Side-chain swaps in a minibinder against an archaeal thioredoxin family protein

The binder covered a largely hydrophobic surface of the target, an archaeal thioredoxin family protein, formed by one helix and the loops beside it. All structures and binding outcomes here were computed from modelled interfaces, and none was measured.

Target sequence: MKLKVFVMDGCPNCPEAKRIAKEVAEELGLSYVEVDIGKPDGQIEGLMLQIASTPSIALEDEVLVRGRVLPKEELMREVLRRLEHRNDD

Starting binder, 65 residues: SARARNIMRILNLFGGLFRYALRYSRDRRMARRLERAYRRFVFSIFRELGMSDADAERFFEQALQ

Here is the predicted structure of the unmutated complex.
Amino acid sequence: MKLKVFVMDGCPNCPEAKRIAKEVAEELGLSYVEVDIGKPDGQIEGLMLQIASTPSIALEDEVLVRGRVLPKEELMREVLRRLEHRNDD
Amino acid sequence: SARARNIMRILNLFGGLFRYALRYSRDRRMARRLERAYRRFVFSIFRELGMSDADAERFFEQALQ
């Protein structure tokens, strides 16, 4: 399962968002993925998820955060909530 | 504003992708998906900026060319 961070060149808040997302992915056993919306493959994915700002964060194809940095504990909570619902079968 | 300028930058970036896919992509199903996604994106952005659907339509039509 992938935790994706949407970034682009010249994004001042992206370094912090990457650090936080990487820590969350590591602690929860998720695959950490950076998606550069300035590059062709990242543009496709960014457009399909309607990313209008960076940084943004998605769990697979569900956007959790748009255009801001969430503190680690808040991001952890949002991810855990989605993981719990997926396991409630 | 800086926020509006960054939004417009991304809008133009995705516009480039959309036009390239329309003209050169051999995967026509994907090209149609990108077209629909870009149209939704344009209308959503224009509404967020307080602009009319008519303005969004004109912008999208110009991007087709």

The target's helix presented Q43, I44, G46, L47 and M48, and its loops added M8, D9, I37 and the stretch from Q50 to A52. The binder met them with R9, I10, F14 and L17 on its first helix and R33, A37, Y38 and F41 on its second. Each design made one swap in the template, meaning the best binder so far.

1. L17F replaced a first-helix leucine that lay against target Q43 and I44. The predicted interaction lost strength against the template. The ring also reached target P40, while binder F14 picked up target I37 and binder L34 target M48. These added contacts did not explain the loss, though a ring may fit here less comfortably than leucine.

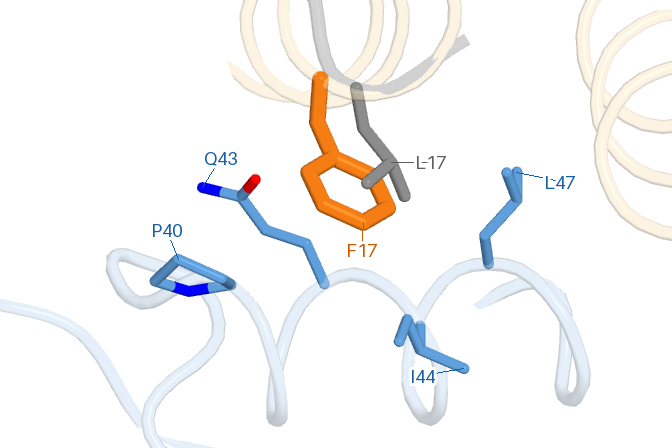
L17F beside target P40, Q43, I44 and L47, with the old side chain gray, the new one orange and target residues blue. Each close-up shows one of several predicted models, with close polar atoms joined by dashes; the discussion ignores those that don't recur across predictions.

2. I10F enlarged a first-helix isoleucine seated among target M8, I37 and A52. According to the model, binding was essentially unaffected, and the template stayed. Phenylalanine added target I51 and S53, and binder N6 gained a hydrogen bond to the target backbone while binder R9 lost its own. Gains and losses may have cancelled.

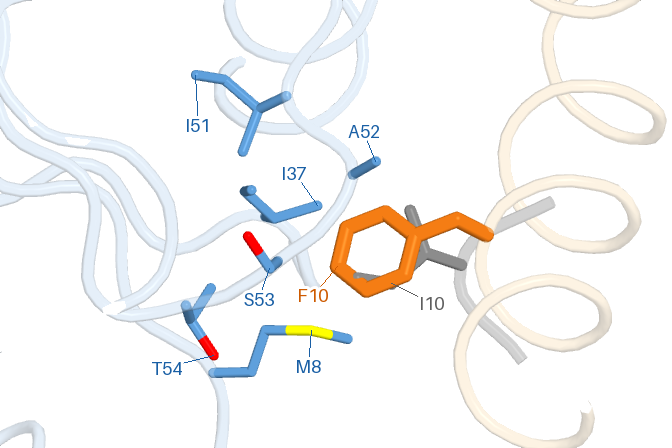
I10F among target M8, I37, I51, A52 and S53.

3. I10Y put tyrosine in place of the same isoleucine, between target M8, I37 and A52. Against the template, the prediction was far worse. No reliable bound arrangement emerged. Since phenylalanine was tolerated, the likely problem was the hydroxyl, which is costly to bury without a partner.

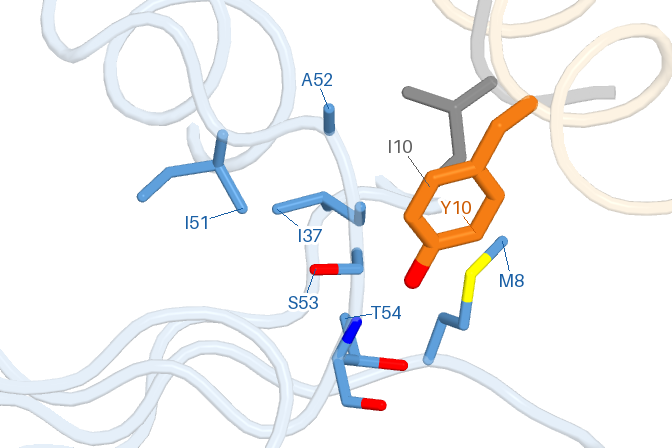
I10Y laid onto the earlier design's pose, with target M8, I37, I51, A52 and S53.

4. F41Q replaced a second-helix ring that touched target L47, Q50, I51 and A52, at a position whose backbone hydrogen-bonded to Q50. On this prediction, the swap would make binding much weaker. Glutamine held on to target Q50 and bonded to the I51 backbone, but gave up the other packing. A polar bond apparently could not replace hydrophobic cover.

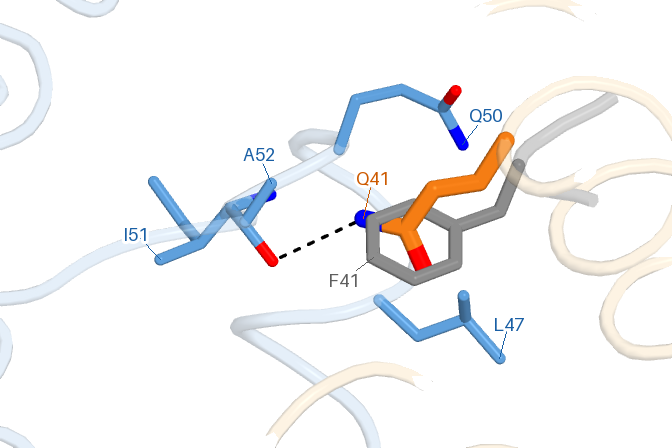
F41Q beside target L47, Q50, I51 and A52.

5. F41M exchanged that same ring, resting on target L47 and Q50 through A52, for a flexible nonpolar chain. Carrying it, the binder was expected to attach less firmly. Methionine kept every partner except target I51, so its flexibility or shape may have made for a looser fit.

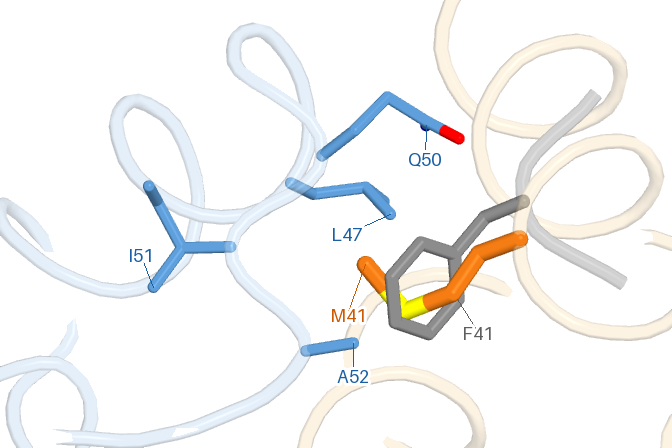
F41M with target L47, Q50, I51 and A52.

6. L13W enlarged a first-helix leucine that only grazed target I37, G38 and Q43. The modelled interaction lost a great deal of strength against the template. The binder could not be placed with confidence, perhaps because this edge of the interface had no room for an indole.

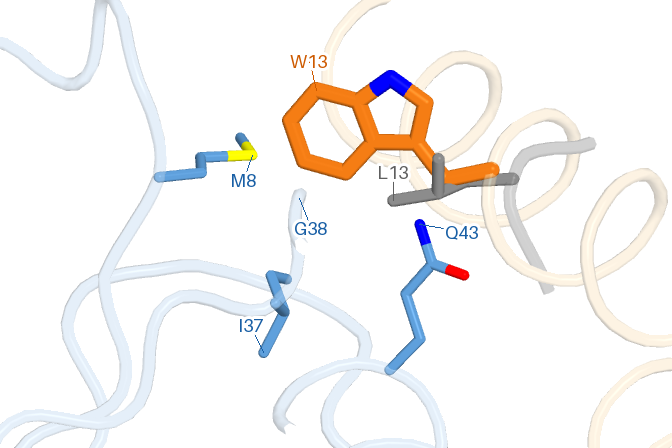
L13W near target M8, I37, G38 and Q43.

7. F41Y added a hydroxyl to the ring lying on target L47, Q50, I51 and A52. According to the model, this sharply decreased binding. The complex was too uncertain to read contacts from, but the result suggested that this site disfavors polar groups.

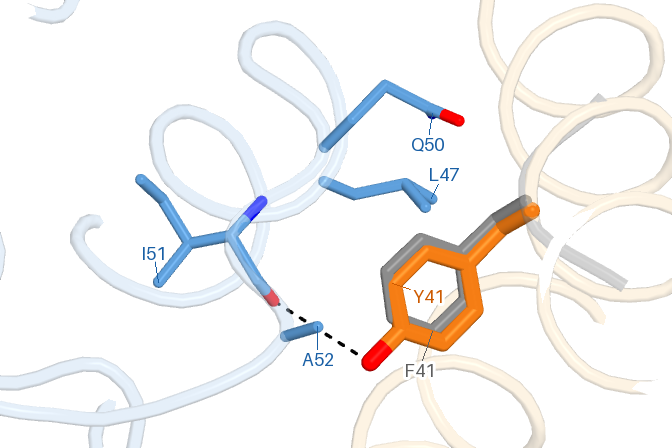
F41Y facing target L47, Q50, I51 and A52.

8. L34F replaced a second-helix leucine in light contact with target I44, L47 and M48. The design was predicted to be far worse than the template. It gave no dependable pose; the rigid ring may have crowded the target helix.

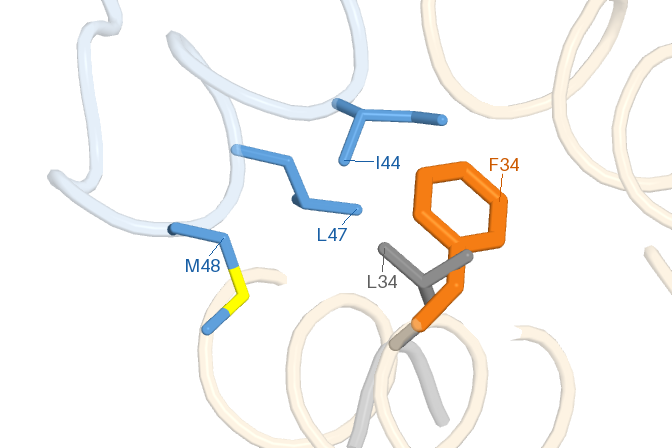
L34F beside target I44, L47 and M48.

9. F14Y added a hydroxyl to a first-helix ring that rested on target Q43, G46 and L47. On this prediction, binding would be stronger, and the design became the template. Tyrosine preserved the packing and hydrogen-bonded to the backbone of target G46 and I51. This hydroxyl probably helped because backbone partners lay within reach of an already seated ring.

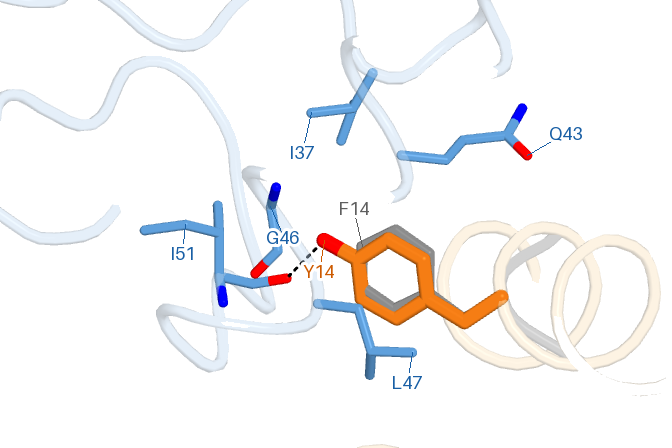
F14Y among target I37, Q43, G46, L47 and I51.

10. L17W, made on the template with Y14, replaced the leucine covering target Q43 and I44. With tryptophan, the binder was expected to attach far less firmly. No trustworthy complex resulted. Taken with L17F, this suggested a penalty that grew with ring size.

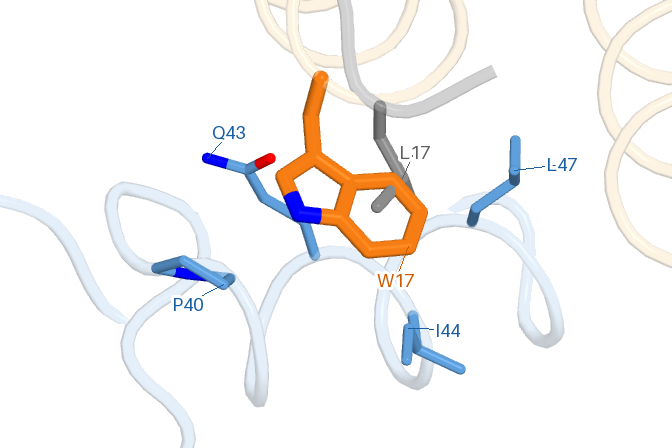
L17W near target P40, Q43, I44 and L47.

11. F41Y was tried again, now alongside binder Y14, on the ring that contacted target L47 and Q50 through A52. The predicted interaction was much weaker than the template's. This time a pose was available: position 41 lost target I51 and its backbone bond to target Q50, and binder I10 lost target A52. Accommodating the hydroxyl seemed to disturb the fit along this loop.

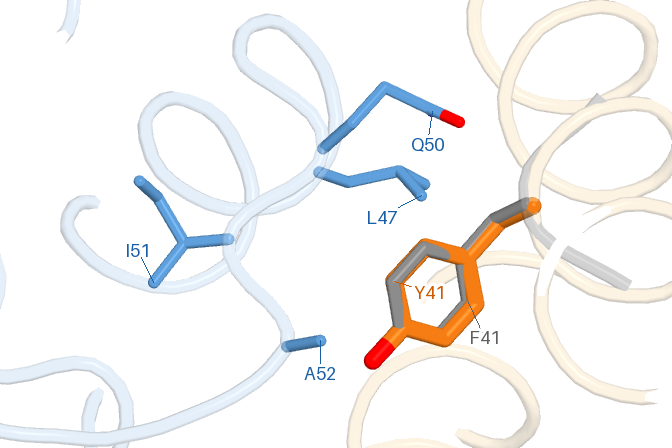
F41Y with target L47, Q50, I51 and A52.

12. R33K shortened a second-helix arginine that leaned on target M48, keeping its positive charge. The model left binding about the same, and the swap was not carried forward. Lysine only brushed M48, which implied that this contact contributed little.

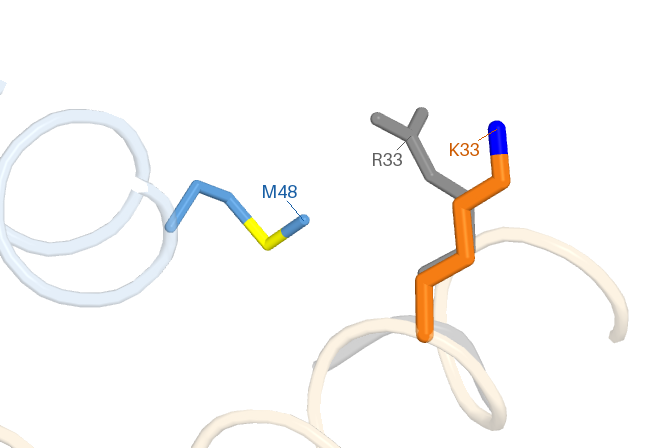
R33K beside target M48.

13. R9D reversed the charge of a first-helix arginine that lay along target M8 and hydrogen-bonded to the backbone of target D9. The computed result was worse than the template's. Aspartate made no lasting contact with the target. It was probably too short to pack there and could not donate the bond, and the target's own aspartate may have repelled it.

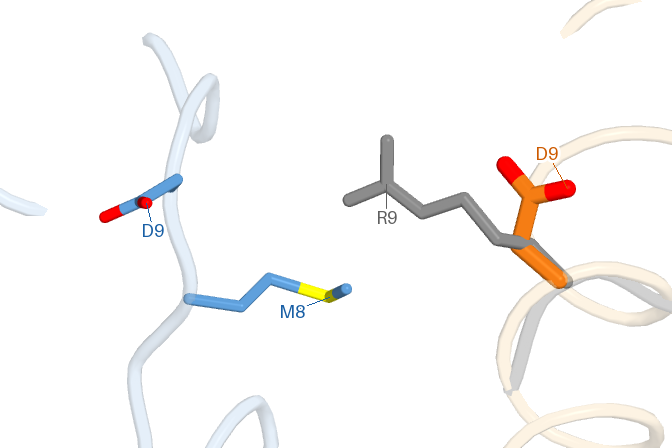
R9D opposite target M8 and D9.

14. L34Y replaced the leucine that skimmed target I44, L47 and M48. On this prediction, the swap would weaken binding. Tyrosine settled against target I44 and L47, while binder R33 came away from target M48. As with L34F, an aromatic ring seemed to suit this space less well than leucine.

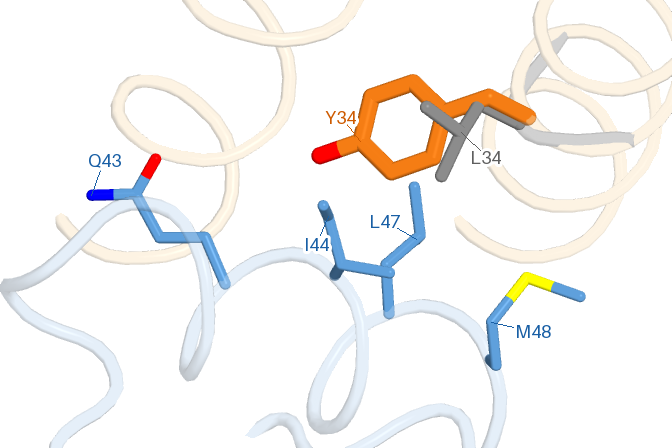
L34Y near target Q43, I44, L47 and M48.

15. A37T enlarged a second-helix alanine that sat against target L47 and bonded through its backbone to target Q50. Carrying threonine, the binder was predicted to hold far less firmly. The L47 contact survived, but the Q50 bond disappeared, as did the bond from binder R9 to target D9. A branched side chain at so close an approach may have shifted the whole binder.

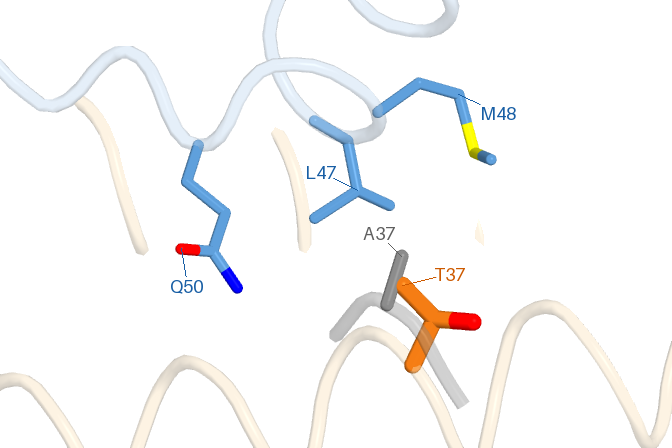
A37T beside target L47, M48 and Q50.

16. F18V trimmed a first-helix phenylalanine that had no consistent contact with the target. The design was predicted to be better than the template and replaced it. Valine made only glancing contact with target L47, and binder R33 lost target M48. The contacts did not explain the gain; a smaller residue may have let the binder's helices settle better.

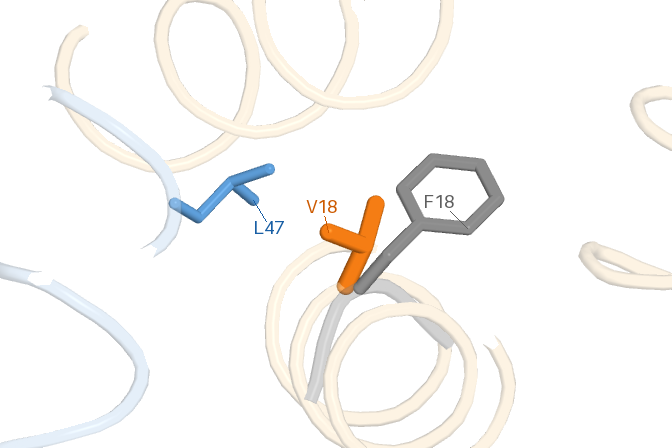
F18V near target L47.

17. F41L, made on the template with Y14 and V18, put leucine where the ring had covered target L47, Q50, I51 and A52. According to the model, it increased binding, and it was kept. Leucine retained packing on target Q50 and A52 and the backbone bond to Q50. Elsewhere, binder N6 formed hydrogen bonds with target T54 and binder L13 closed on target I37, although Y14 lost its bond to target G46. A compact, branched hydrophobe may have allowed closer seating against the loops.

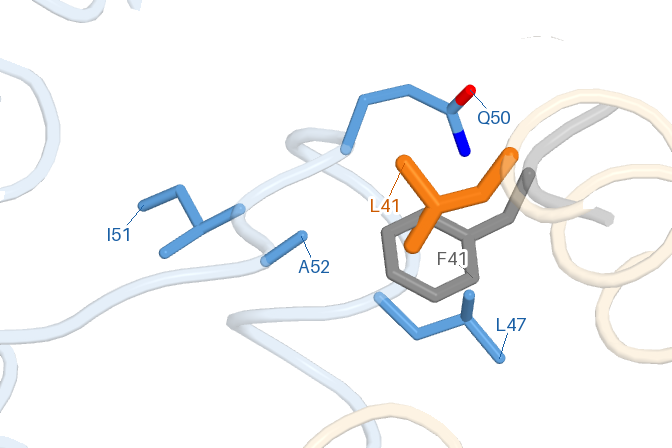
F41L with target L47, Q50, I51 and A52.

The best design overall combined F14Y, F18V and F41L. Its interface was modelled with confidence, and its predicted binding was far better than that of the start.

Final binder: SARARNIMRILNLYGGLVRYALRYSRDRRMARRLERAYRRLVFSIFRELGMSDADAERFFEQALQ

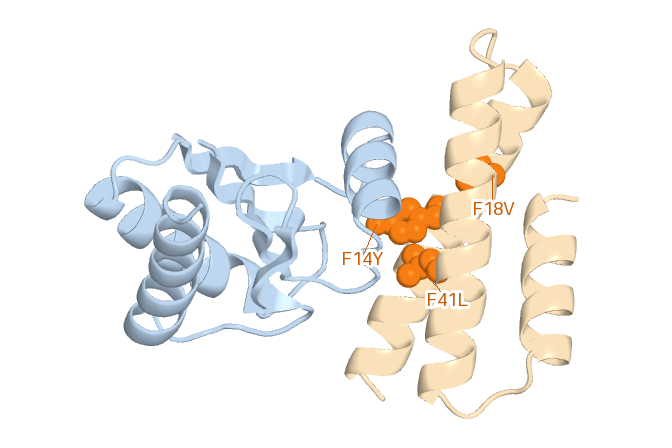
The whole final complex, with the target pale blue, the binder pale orange and side chains that differ from the start shown as orange spheres.

On the binder's first helix, the predictions favored tyrosine at 14, which in the final model packed against target Q43, G46, L47 and I51 and bonded to the backbone of L47 and I51. Position 10 needed a nonpolar side chain, isoleucine or phenylalanine, for the patch around target M8, I37 and A52. Arginine was preferred to aspartate at 9, leucine to the aromatics tried at 13 and 17, and valine to phenylalanine at 18. Binder N6 supplied polar contacts to target T54, though it was never varied.

On the second helix, they favored leucine at 34 over target L47 and M48, alanine at 37 and leucine at 41, with the backbones of the last two bonded to target Q50. Position 33 accepted arginine or lysine. Binder Y38 and I45 covered target L47 and A52, respectively, and remained untested.

The changes to avoid, on these predictions, were added bulk at 13, 17, 34 and 37, a hydroxyl at 10, an acid at 9, and polar or flexible side chains at 41. Extra contacts alone were a poor guide: the models preferred modestly sized hydrophobes, with a polar group added where the target backbone could pair with it and the packing stayed intact.